Shaping a nanobody to the bleomycin resistance protein

This site on the bacterial bleomycin resistance protein mixes aromatic rings with histidines and acidic side chains, spread over strands and loops. A binder has to cover the oily surfaces without stranding the polar groups between them.

Target sequence: MRQTVIPQLRVLSAERSLPFYVDGLGFSVDWQHQFEPGFPLFLQITREGQTLFLTEHTGDCEVGGAVYLIVPDVDECHRRFRANGVTPTEAPHDTPWGSREMSVTDPDGNRLRFATDAD

Starting nanobody: EVQLLESGGGLVQPGGSLRLSCAASGRTSRILQIGWFRQAPGKGREFVATIYSFISSTYYGDSVKGRFTISRDNSKNTAYLQMNSLRAEDTAVYYCAAAVIVNGVVSGVEGYAYWGQGTQVTVSS

Folding the sequences together gives this model.
């Protein structure tokens, strides 16, 4: 299923946040833009076909956002994230509605929930 | 290939107002920012204002803050520059320009790949 919505998350500093998303979670930076050095950054990042906007700009969204990411194998995500130094806020666990879920939190309080649907 | 067409320039008295339009056509989905620049006789181009396509952010040059407002109408692929409290030193040719999505980091005037032909604004008694 192709992604048709791009969630936008507010970050206070892309310099601080990108190691978490790129080195920690395995996102790649597709592009980034700033008007001049020192101006707020606006970025697109993608991991395994799942795309997000990250913004230092004010006026559109605030820190503490949340996204739900459906992935093929959340336990593999957990192993990779732990190997990269990311400790989940909630480790992988089964839910009463038939999914297996893990949560991580970025440096600014944005929450990313990764889930694998039951068959 | 983005084409930009400015309109709305003219002669106005000090203290007056004008609204400039920048109509974009072509591959407009790749436009990340629309900006306004101006060039007075014998001077280099000066940044005036910019607006992003995907977010609400706007930026203004120091000489126009509080007097000029940039806005957009995405349904018409058009950016507007509302110029209030005009002064003689605002006299210039005003250009709109578009920054487009490219790989990597783009900043400054070098990021604006497409330019209109300009519209003259003259502030005079």
């Amino acid at each position: 299923m192709r992604q048709t919505v791009i969630p936008q998350l507010r970050v206070l500093s892309a310099e601080r946040s990108l190691p978490f998303y790129v080195d920690g979670l395995g996102f790649s930076v597709d592009w980034q833009h700033q008007f001049e050095p020192g101006f707020p950054l606006f970025l697109q990042i993608t991991r395994e076909g799942q795309t997000l906007f990250l913004t230092e700009h004010t006026g559109d969204c605030e820190v503490g956002g949340a996204v739900y990411l459906i992935v093929p194998d959340v336990d593999e995500c957990h192993r990779r994230f732990r190997a990269n130094g990311v400790t989940p806020t909630e480790a992988p666990h089964d839910t009463p509605w038939g999914s297996r879920e893990m949560s991580v939190t970025d440096p600014d309080g944005n929450r990313l929930r990764f889930a694998t649907d039951a068959d | 290939e983005v084409q930009l067409l400015e309109s709305g320039g003219g002669l106005v008295q000090p203290g007056g107002s004008l609204r400039l339009s920048c109509a974009a056509s072509g591959r407009t989905s790749r436009i990340l920012q629309i900006g306004w620049f101006r060039q007075a006789p014998g001077k280099g181009r000066e940044f005036v204002a910019t607006i992003y396509s995907f977010i609400s952010s706007t930026y203004y040059g120091d000489s126009v803050k509080g007097r000029f407002t940039i806005s957009r109408d995405n349904s018409k692929n058009t950016a507007y520059l509302q110029m209030n409290s005009l002064r003689a030193e605002d006299t210039a040719v005003y250009y709109c320009a578009a920054a487009v999505i490219v790989n990597g980091v783009v900043s400054g005037v070098e990021g604006y790949a497409y330019w209109g032909q300009g519209t003259q604004v003259t502030v005079s008694s």

All structures and binding outcomes here were computationally predicted, not measured. Residues are numbered sequentially along each chain rather than by an antibody scheme. Each round tested a substitution against the baseline, the best design up to that point.

Round 1. S107F placed an aromatic ring in CDR3. The starting design could not be positioned reliably on the target, so its Ser107 had no known partners. The variant ranked lower and was dropped. Its placement was also uncertain, leaving no contacts to explain the result.

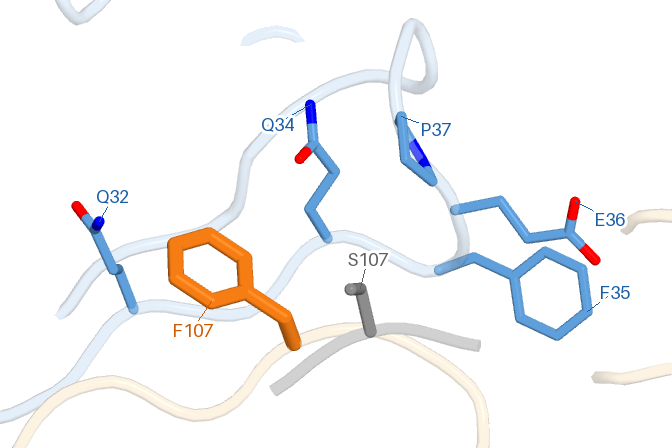
S107F near target Gln34, Phe35 and Glu36, with the old side chain gray, the new one orange and target residues blue. The close-ups each come from a single predicted structure, whose polar contacts are dashed; a bond that most other predictions lack is treated as absent in the text.

Round 2. A99I enlarged another CDR3 residue with no established contacts. Predicted binding improved greatly, and this became the baseline. The nanobody now took up a defined position, with its Ile99 against target His33. The added hydrocarbon may have filled a gap or steadied the loop.

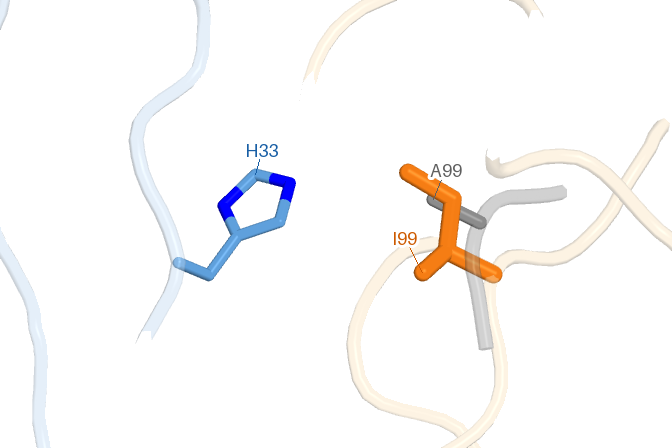
A99I beside target His33.

Round 3. In CDR2, I55T altered an isoleucine that rested on target Phe42, His57 and Asp60. The calculation strongly disfavored it, and no dependable binding mode remained. Threonine keeps the branched shape but brings a hydroxyl, which probably suits the face of target Phe42 poorly.

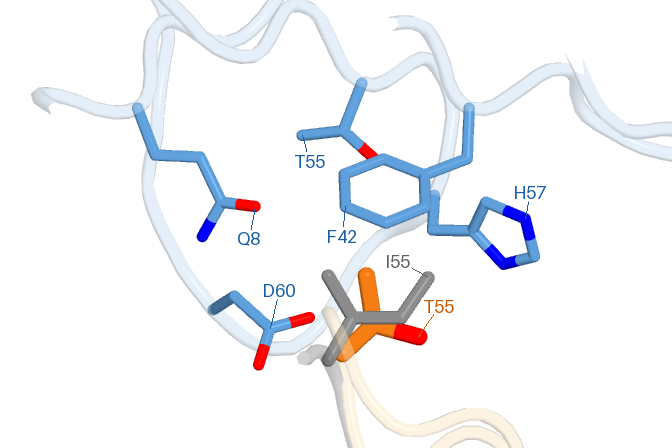
I55T, overlaid on the earlier design's pose, near target Phe42, His57 and Asp60.

Round 4. Binder Ser57, in CDR2, lay against target His57 and hydrogen-bonded to it. With S57F, predicted affinity decreased sharply. The ring reached target Phe39 and His57, but the hydrogen bond vanished, and binder Tyr52 and Tyr59 lost touch with that histidine. The extra bulk apparently cost more among its neighbors than it gained.

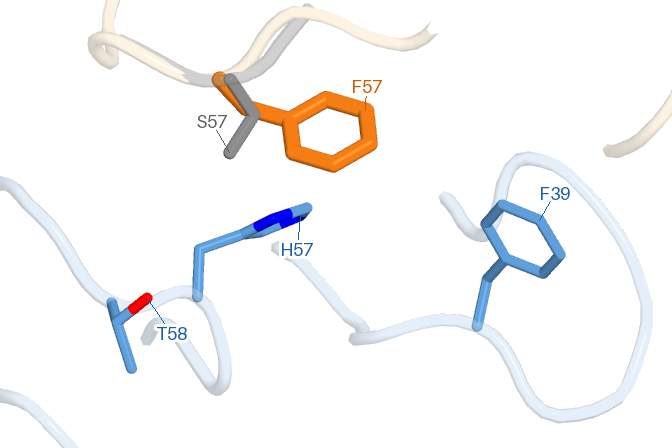
S57F with target Phe39 and His57.

Round 5. I55R put a long, positive side chain where the binder's isoleucine met target Phe42, His57 and Asp60. It ranked far lower, and the complex could no longer be modelled with confidence. Although arginine might in principle pair with the aspartate, this spot seems to prefer nonpolar packing.

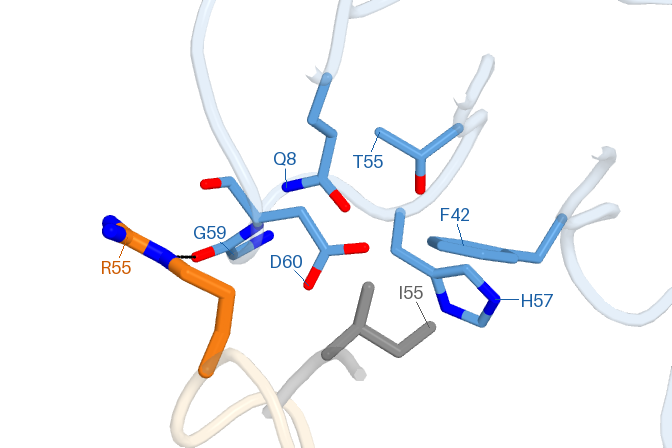
I55R among target Phe42, His57 and Asp60.

Round 6. Q33L replaced a CDR1 glutamine that only grazed target His33 and Phe35. The variant outperformed the baseline in silico and took its place. Leucine settled against both rings, and binder Gly104 gained a backbone hydrogen bond with target Asp30. A well-fitting hydrocarbon likely covers these rings better than an amide does.

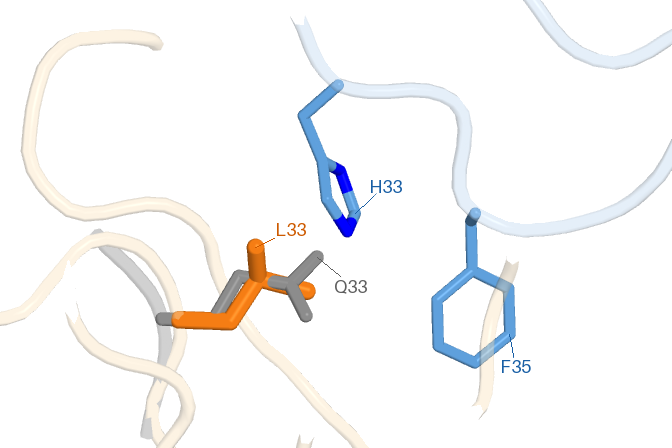
Q33L with target His33 and Phe35.

Round 7. S57D exchanged the binder serine that hydrogen-bonded to target His57 for an acid. Predicted binding was reduced, so serine stayed. Aspartate still touched the histidine but lacked the bond, and it sat close to target Asp60. The missing bond and repulsion between like charges plausibly both contributed.

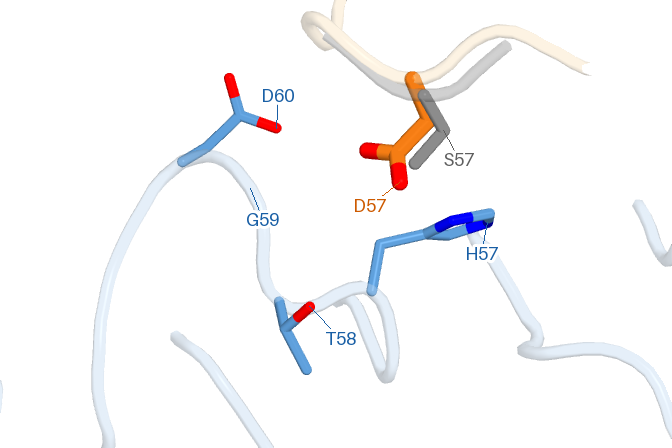
S57D near target His57 and Asp60.

Round 8. L33D brought a negative charge to the binder position that covered target His33 and Phe35. This design underperformed badly in silico. Aspartate hydrogen-bonded to the histidine, but the packing on both rings disappeared, as did the backbone link from binder Gly104 to target Asp30. The new polar contact was evidently a poor trade.

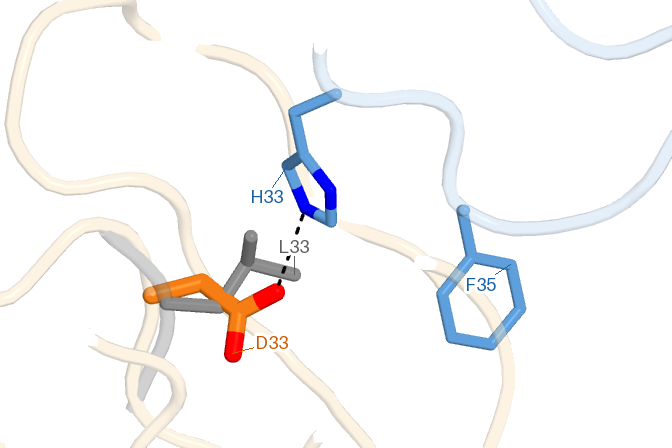
L33D beside target His33 and Phe35.

Round 9. Binder Phe54, in CDR2, leaned on target Phe42 and Phe53, and F54Y added a hydroxyl to it. Predicted binding was essentially unchanged, and phenylalanine was retained. Tyrosine met the same partners, suggesting that the ring does the work and the hydroxyl is merely tolerated.

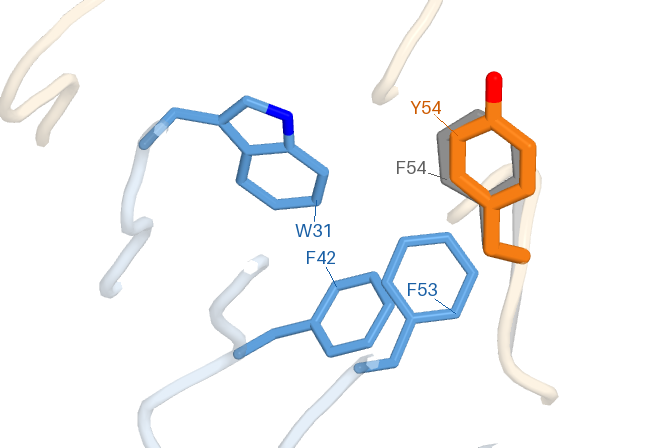
F54Y with target Trp31, Phe42 and Phe53.

Round 10. V106I lengthened a CDR3 valine that touched target His33 and paired through its backbone with target Gln32. Predicted affinity increased, and the substitution joined the baseline. Isoleucine preserved those contacts and reached target Trp31, while binder Val109 gained a backbone hydrogen bond with target Phe35. The extra carbon probably helped seat the loop along the target strand.

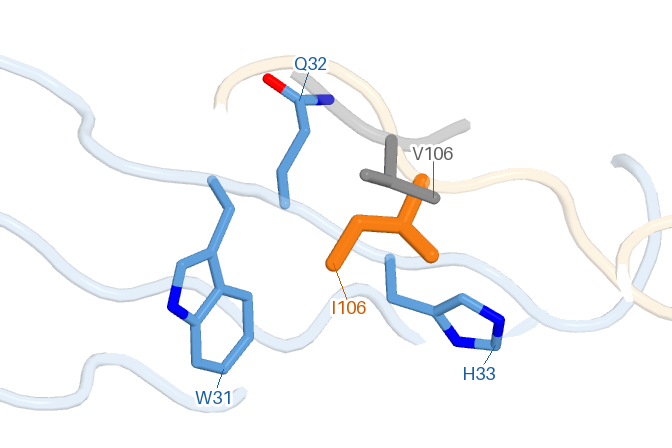
V106I with target Trp31, Gln32 and His33.

Round 11. Y52L removed a CDR2 tyrosine that hydrogen-bonded to target His33 and nestled among target His33, Phe42 and His57. The variant fell far below the baseline in the ranking and had no credible placement. Ring and hydroxyl were lost together, so either or both may matter.

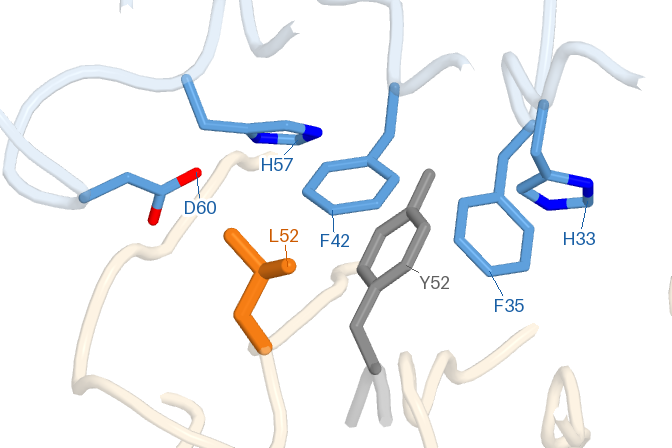
Y52L among target His33, Phe42 and His57.

Round 12. I55A trimmed the binder side chain spanning target Phe42, His57 and Asp60 to a methyl group. It was disfavored by the calculation. Alanine touched only the histidine, binder Leu32 and Tyr52 came away from target Phe42, and binder Tyr59 left target His57. Isoleucine therefore seems to support the packing around it as well.

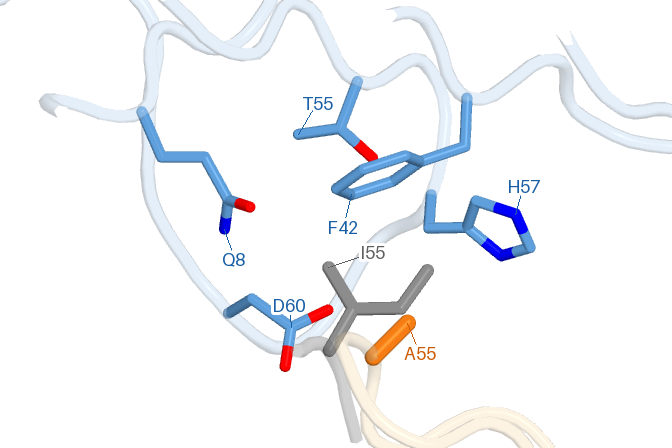
I55A near target Phe42, His57 and Asp60.

Round 13. Y59F took the hydroxyl off a CDR2 ring lying against target Phe35, Phe39 and His57. The two designs ranked about level, so tyrosine remained. Phenylalanine kept the same partners, implying that the hydroxyl is dispensable. Binder Ser56 gained a hydrogen bond to the backbone of target Gly59, and binder Val109 touched target Glu36, without a net predicted benefit.

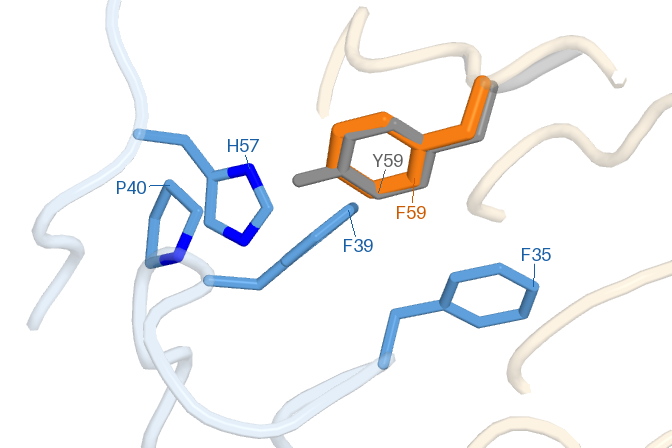
Y59F with target Phe35, Phe39 and His57.

Round 14. I55M set a flexible, unbranched chain in place of the binder isoleucine contacting target Phe42, His57 and Asp60. Predicted affinity decreased, and the baseline stood. Methionine kept the ring contacts but missed the aspartate, while binder Tyr52 lost target Phe42 and binder Tyr59 lost target His57. Shape appears to count here alongside hydrophobicity.

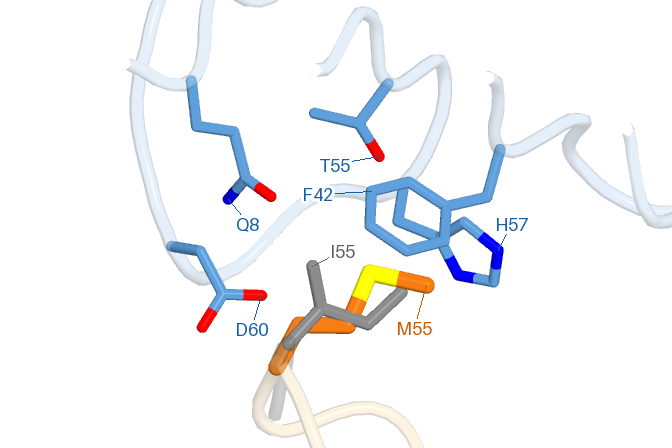
I55M beside target Phe42, His57 and Asp60.

Round 15. L33I moved the branch point of the binder leucine resting on target His33 and Phe35. The isomer ranked lower and was set aside. It retained the histidine, but neither it nor binder Tyr112 reached target Phe35. Branching nearer the backbone probably left it poorly shaped to cover both rings.

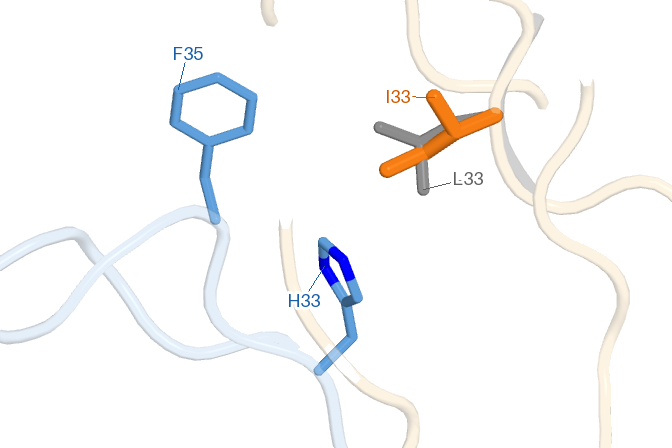
L33I with target His33 and Phe35.

The best design carried A99I, Q33L and V106I. It ranked far above the start and had a confidently predicted interface. Binder Ile99 no longer appeared among the target contacts, so its contribution may be partly indirect.

Final nanobody: EVQLLESGGGLVQPGGSLRLSCAASGRTSRILLIGWFRQAPGKGREFVATIYSFISSTYYGDSVKGRFTISRDNSKNTAYLQMNSLRAEDTAVYYCAAIVIVNGVISGVEGYAYWGQGTQVTVSS

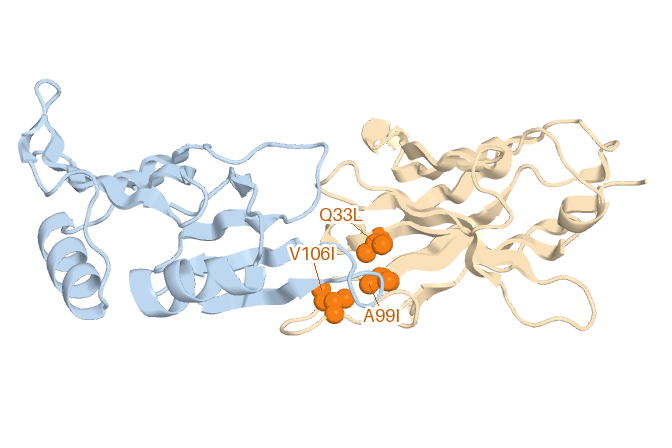
The final complex, with the target pale blue, the binder pale orange and the side chains that differ from the start as orange spheres.

For this target, the predictions favor closely fitted nonpolar side chains over its rings: leucine at binder position 33 for target His33 and Phe35, isoleucine at 55 for target Phe42 and His57, and isoleucine at 106 for target Trp31 and His33. They also prefer isoleucine to alanine at 99. In CDR2 they favor tyrosine at 52 and a small, hydrogen-bonding serine at 57, while 54 and 59 accept either phenylalanine or tyrosine. The modelled CDR3 backbone bonds to target Asp30, Gln32 and Phe35 look worth preserving. The calculations argue against charge at binder positions 33 and 55, threonine at 55, bulk or acid at 57, and hydrophobic replacements that fit less well, even a simple isomer.